Side-chain replacements in a minibinder against an archaeal ASCH domain

How do you cover a site that mixes aromatic rings with acidic side chains and open loop backbone? A binder has to shield the nonpolar surface while leaving the polar groups with partners. That was the problem posed to a 72-residue minibinder by the ASCH domain-containing protein from Halobacteriales archaeon QS_4_69_34. All structures and changes in binding described here were computed, not measured.

Target sequence: MSLLFQPEHVESIRAGTKTATRRDWAEAYGRPAVGSVRMAVTEPFTSDDECDCYIAIEDVYRQPLGAMDEADARAEGGYTLTEFRDAWREINGDGAWNGGTVVDVIEFRYVGRRRPTER

Starting binder: QLPTLEEIIEYYLEKAKGNPKRLKRAEEAAKKVLAAAKKFGVKTETFTRKEEDAELFDELKYMMAFYANPLN

Predicted complex (target, then binder):
Amino acid sequence: MSLLFQPEHVESIRAGTKTATRRDWAEAYGRPAVGSVRMAVTEPFTSDDECDCYIAIEDVYRQPLGAMDEADARAEGGYTLTEFRDAWREINGDGAWNGGTVVDVIEFRYVGRRRPTER
Amino acid sequence: QLPTLEEIIEYYLEKAKGNPKRLKRAEEAAKKVLAAAKKFGVKTETFTRKEEDAELFDELKYMMAFYANPLN
Repeated sequence: MSLLFQPEHVESIRAGTKTATRRDWAEAYGRPAVGSVRMAVTEPFTSDDECDCYIAIEDVYRQPLGAMDEADARAEGGYTLTEFRDAWREINGDGAWNGGTVVDVIEFRYVGRRRPTER
Repeated sequence: QLPTLEEIIEYYLEKAKGNPKRLKRAEEAAKKVLAAAKKFGVKTETFTRKEEDAELFDELKYMMAFYANPLN
């Protein structure tokens, strides 16, 4: 049970600068449960033996892109809002930044290089 | 009615229509997901999110979404 990230974003997660990710997911089952621990990985099908970045899911909600502020962009990995918008447009096309576009927001915190044990 | 993995893949391909860069990326994502599905012996046209297969289904679904939109 993992979330895929670019390698630079995994480093930002470990550093504490990335605490949110925005995903344009299909309407389907399988959103991460709030309170769960997930592997943050750069390759699909990474095992616990291989993973060294674990995150605790703190909130999951939907947000229009136009509702983002500078703090939201910083939480994505140290972006300014302008930088995040430009990156979004680069990936999705020049006309793809639409303030009404609703995406899933997953908020989390880094919890270590190994799966935490419950006591 | 639970969607099949094929329907999830088509959602991202359809969403990318009209934008050649997004479409190429979505097509490449679909190739990766189809290769993984073949490796696990999954037929995408009938594979749905059932309890016994939920982890594999979710992994393949998130793989599709991630490679179609790699900002994350």

Each design was compared with its parent, the best sequence up to that point. Target residues are labelled as such, and all others belong to the binder.

Design 1, Y12M with E55Y, was predicted to be highly unfavorable for binding and gave no reliable pose. Y12 had touched target W25 and A26 and hydrogen-bonded to the target backbone at D24 and A26, while E55 only grazed target M1. Methionine lacks both ring and hydroxyl, a plausible cost, although E55Y may have contributed.

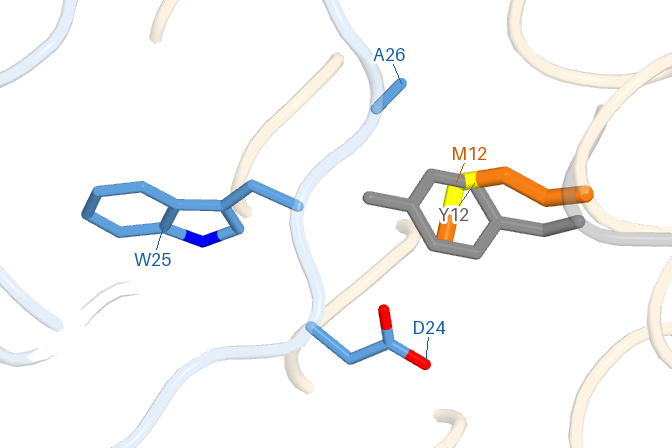
Y12M laid onto the parent's pose beside target D24, W25 and A26, with the old side chain gray, the new one orange and target residues blue. In every panel, a dashed line is a polar contact in that particular model; the discussion ignores those that don't recur across predictions.

Design 2, carrying R25A and N69Y, was expected to bind less strongly, and its placement was uncertain. Alanine could not supply the hydrogen bond from R25 to the backbone of target I91. Tyrosine may also have been too large where N69 sat, near target D24, W88, I91 and N92.

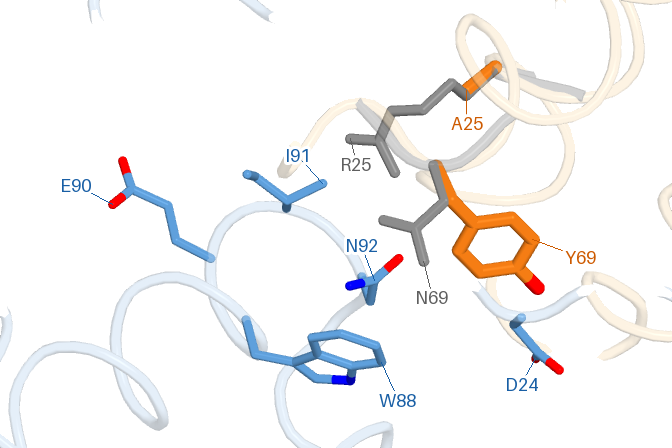
N69Y and R25A with target D24, W88, I91 and N92.

In design 3, E59V, K61H and F66K weakened the predicted association, leaving no dependable complex. E59 had hydrogen-bonded to target S2 and the target backbone at F45, and K61 to the backbone of target Y29. F66 had rested on target L4, F5 and Q6. Any of these could have mattered.

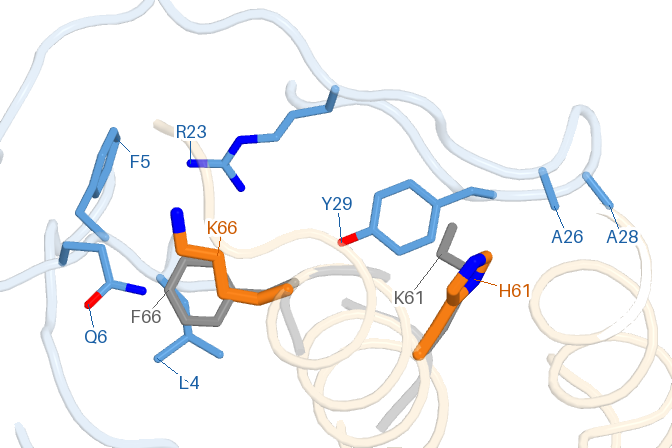
F66K and K61H with target L4, F5, Q6 and Y29.

Against the parent, R49I and Y62I in design 4 lowered predicted affinity. Position 49 let go of target Y29. Y62 had lain against target W25 and hydrogen-bonded to the target backbone at G30 and R31, whereas isoleucine, with no hydroxyl to offer, touched target M1 and L4.

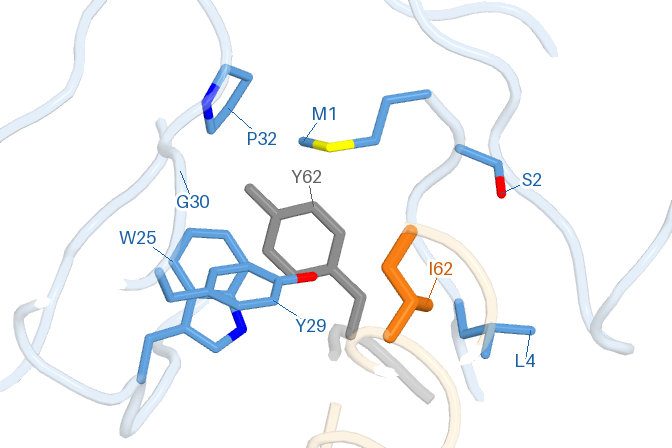
Y62I among target M1, L4, W25 and G30.

Design 5 paired Y11N with L60E, and the prediction was strongly unfavorable, with no trustworthy pose. Y11 had covered target A26, and L60 had brushed target F45. Both new side chains were polar, so lost nonpolar surface was a possible cause.

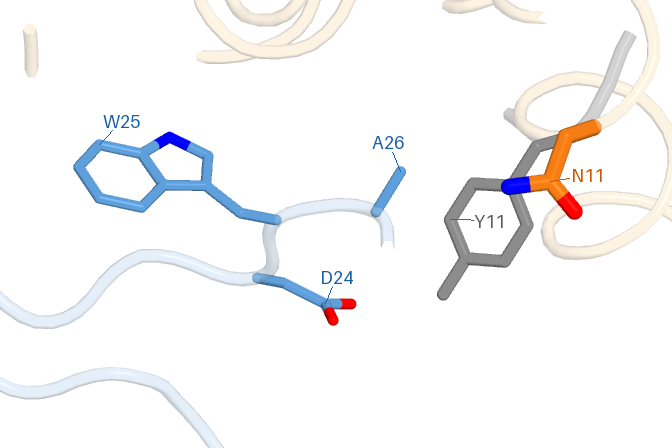
Y11N laid onto the parent's pose near target D24, W25 and A26.

Design 6, the A65S and L71I variant, was predicted to bind more strongly and became the parent. S65 still only skimmed target W25. I71 kept the hydrophobic patch of target F84, A87, W88 and I91, but lost a backbone hydrogen bond to target H9. The contacts did not explain the gain.

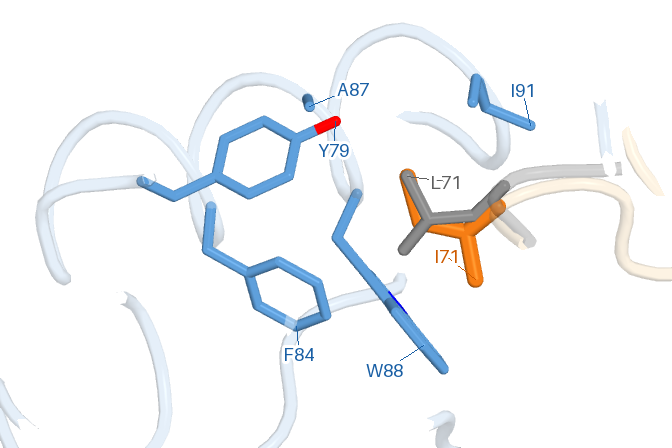
L71I with target F84, A87, W88 and I91.

Relative to this parent, L60N, Y62F and F66L in design 7 greatly weakened the modelled association, and no convincing pose emerged. Y62F removed the hydroxyl that had reached the backbone of target G30. F66L took a ring away from target L4 and F5, and L60N added polarity near target F45, so the blame could not be divided.

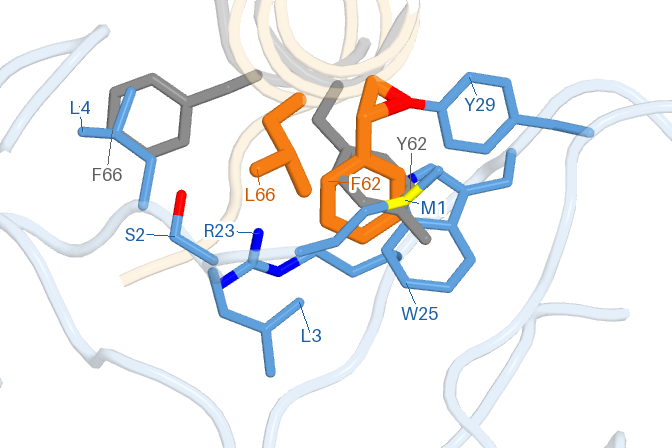
Y62F and F66L with target L3, L4 and W25.

K61V and F66H, in design 8, lowered computed affinity. V61 traded a hydrogen bond to the backbone of target Y29 for nonpolar contact with that residue. H66 stayed on target L4 and F5 but lost target Q6. A new hydrogen bond from Y12 to target Y29 apparently did not compensate.

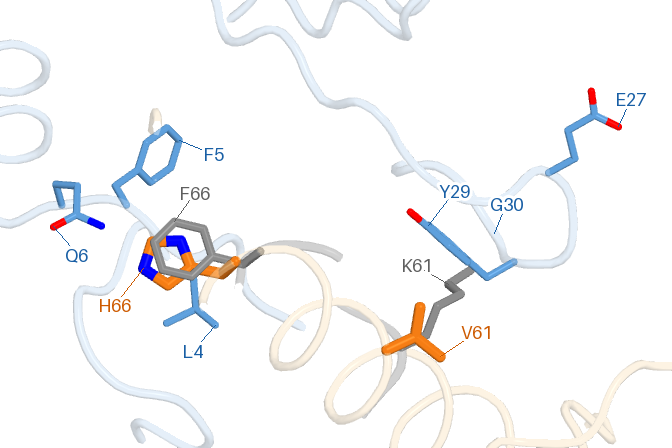
F66H and K61V with target L4, F5, Q6 and Y29.

Design 9, with D58N, Y62D and P70G, was predicted to be unfavorable. D62 gave up target W25 and G30, and G70 lost the backbone hydrogen bond to target Q6, perhaps because glycine loosened the tail. D58 had scarcely reached the target.

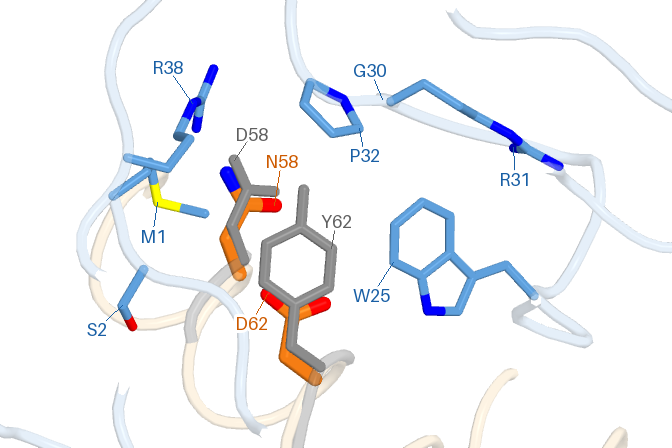
Y62D and D58N near target S2, W25 and G30.

The K61R and S65L variant, design 10, was expected to bind much less strongly. Leucine made fuller contact with target W25, but R61 lost the hydrogen bond to target Y29, and N72 lost those to target Q6 and T21. Added bulk may have displaced the binder's tail.

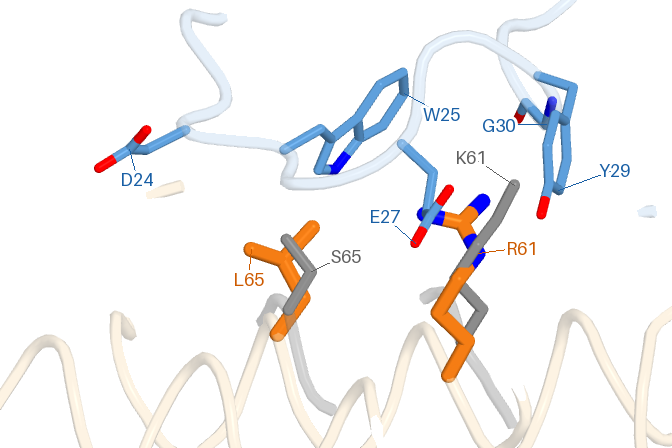
K61R and S65L beside target W25, Y29 and G30.

In design 11, K15G and M63E sharply weakened the predicted association and left the pose unresolved. Glycine could not keep the salt bridge from K15 to target D24. M63E put a charge where methionine had met target P44 and F45, probably a poor match for those nonpolar rings.

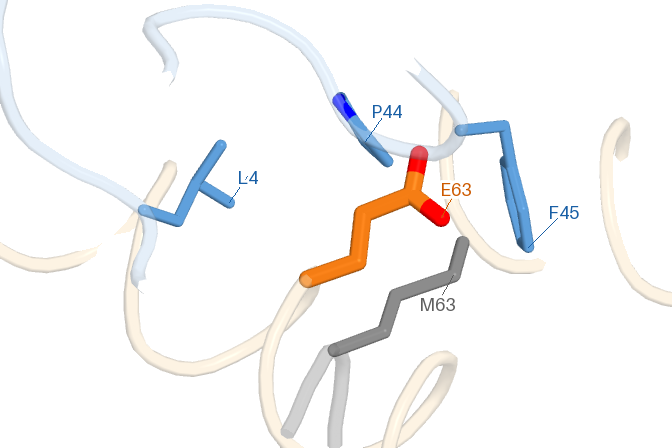
M63E with target L4, P44 and F45.

Design 12 combined R49W, P70Y and N72V, which took predicted affinity far below the parent's. V72 moved onto target Y79, F84, A87 and I91, abandoning hydrogen bonds to target Q6, H9, T21 and R23. Y70 lost its backbone bond to target Q6, and W49 found no lasting partner. Hydrophobic contact seemed a poor substitute for the tail's polar network.

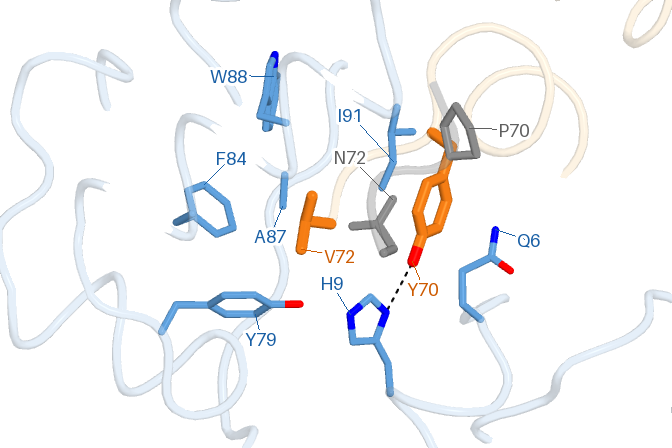
N72V and P70Y with target Q6, H9, Y79, F84 and I91.

Design 13, K61M with S65A, had essentially no predicted effect, so the parent stayed. Both new residues touched target Y29, and M61 also hydrogen-bonded to it through its own backbone. E59 lost its bond to target F45, possibly cancelling those gains.

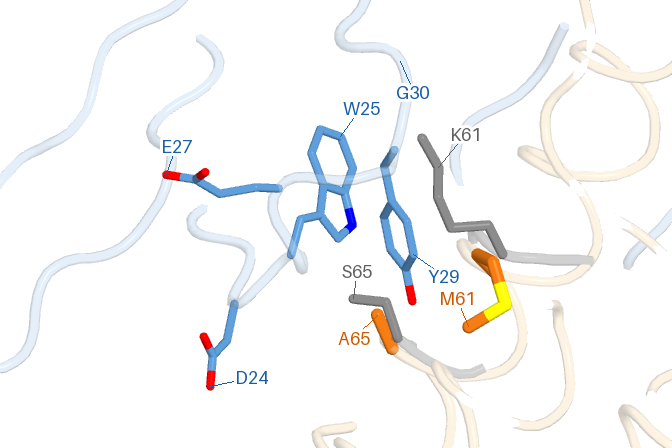
K61M and S65A near target W25 and Y29.

Design 14, carrying I8V and L60M, was predicted to bind more strongly and became the parent. V8 made no persistent target contact, and M60 remained at the fringe of target F45. Y62 gained contact with target L3, so the benefit may have come indirectly, through how the helices settled.

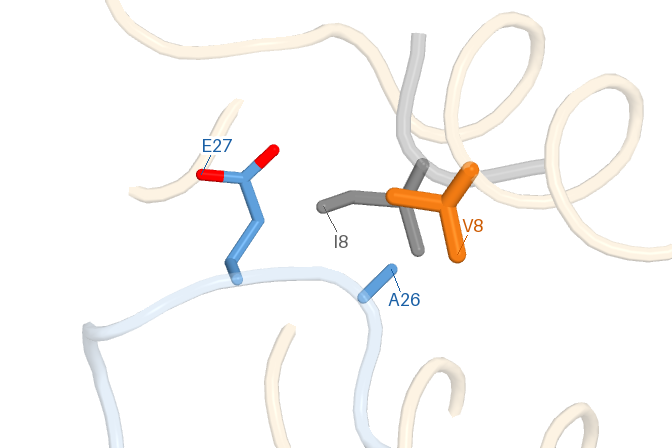
I8V near target A26 and E27.

R49H, S65E and I71T, in design 15, greatly weakened the modelled association. E65 gained a hydrogen bond to target W25, but position 49 left target G30, and T71 retained only target W88 of its hydrophobic patch. Threonine was probably too small and polar there.

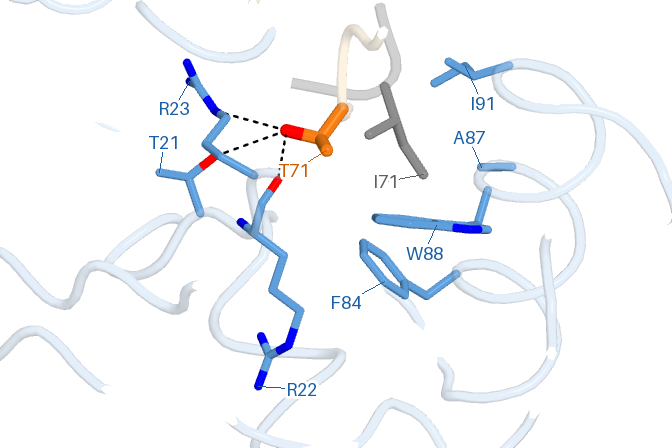
I71T with target R23, F84, A87, W88 and I91.

In design 16, R49V, M63F and I71T lowered predicted affinity steeply, with no credible pose. Threonine at 71 was again a suspect. However, R49 had touched target G30, and a rigid ring at 63 may not have fitted target P44 and F45 as flexible methionine did.

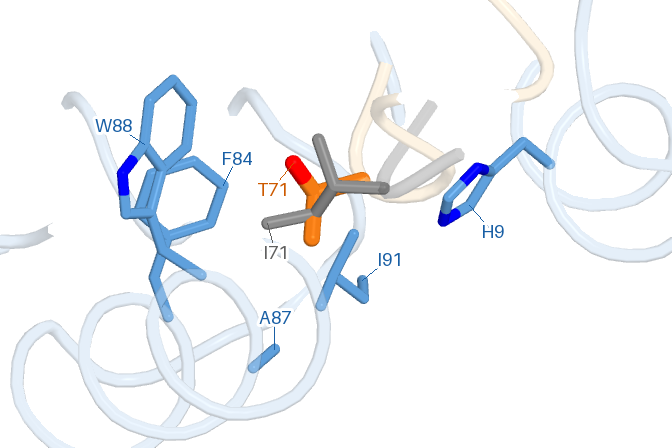
I71T with target H9, F84, A87, W88 and I91.

Design 17, with K50E, K61V and F66H, was predicted to be highly favorable and became the parent. V61 again lay against target Y29, now joined by V8 and Y11, while H66 touched target L4 and F5. Removing K61 also removed a like charge near target R31. The same pair had fared worse in design 8, so the difference presumably involved K50E, which made no stable target contact, or the inherited V8 and M60.

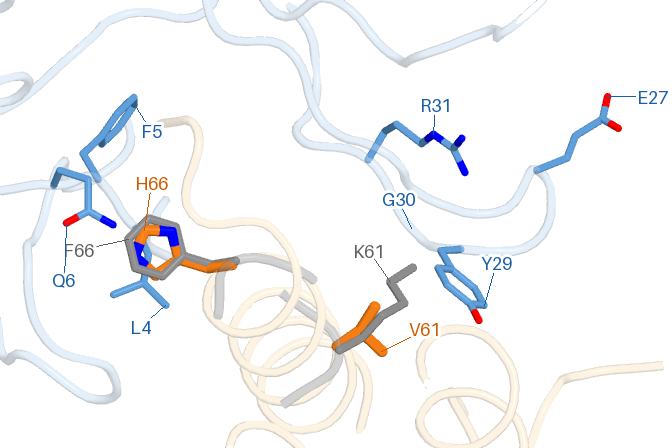
F66H and K61V with target L4, F5, Y29 and R31.

The V8I, E55F and H66F variant, design 18, was expected to bind far less strongly. F66 regained target Q6 and F55 kept target M1, but P3, Y11, Y12 and position 8 all came away from target Y29. That suggested that enclosing this tyrosine mattered, although no replacement was tested alone.

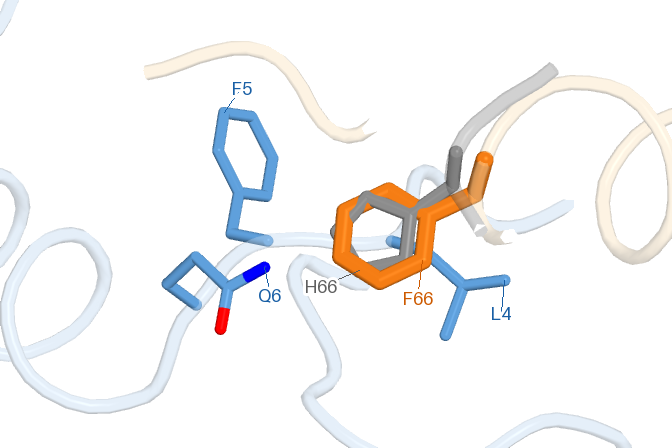
H66F beside target L4, F5 and Q6.

In design 19, R22Q and N69Y severely weakened the predicted association. Q22 drew back from target N92. Y69 touched that residue but lost the hydrogen bonds N69 had made to target D24 and N92, and S65 lost its bonds to target D24 and W25. As suspected in design 2, tyrosine may have crowded a polar junction.

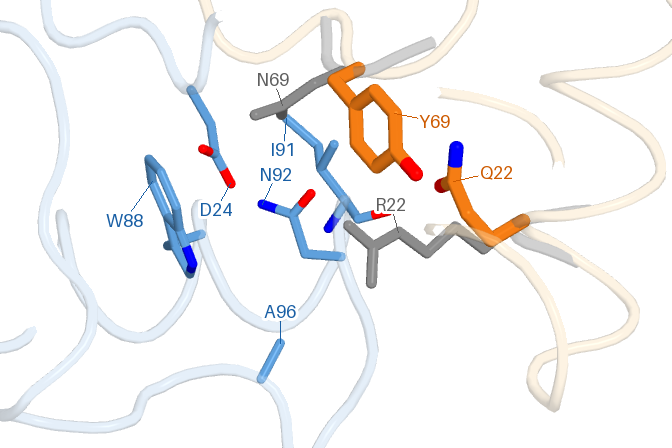
N69Y and R22Q with target D24, I91 and N92.

The best overall was design 17, predicted to bind far better than the start. It carried I8V, K50E, L60M, K61V, A65S, F66H and L71I.

Final binder: QLPTLEEVIEYYLEKAKGNPKRLKRAEEAAKKVLAAAKKFGVKTETFTREEEDAELFDEMVYMMSHYANPIN

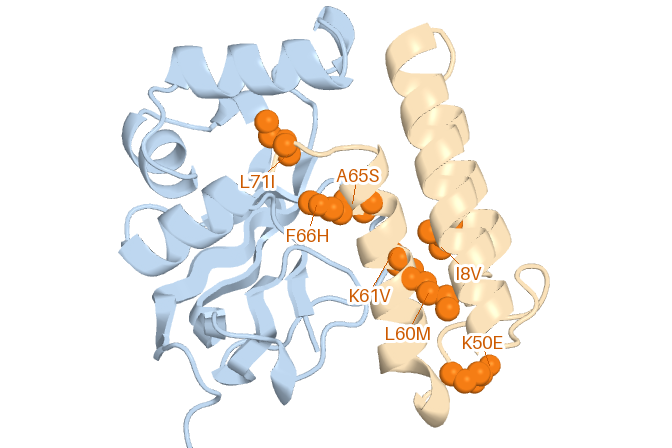
The whole final complex, with the target pale blue, the binder pale orange and side chains that differ from the start as orange spheres.

Since replacements always came in groups, each positional preference is an inference. The predictions favored a branched hydrophobic residue at 71 against target F84, A87, W88 and I91, and methionine at 63 against target P44 and F45. They also favored surrounding target Y29 with P3, V8, Y11, Y12 and V61, although V61 and H66 paid off only alongside V8, E50 and M60.

On the polar side, the predictions favored tyrosines at 12 and 62 to reach the target backbone, K15 opposite target D24, small hydrogen-bonding residues at 65 and 69, and a tail that kept P70 and N72. They argued against threonine at 71, bulk at 65 or 69, polar residues at 60 or 63, and giving up tyrosine at 62.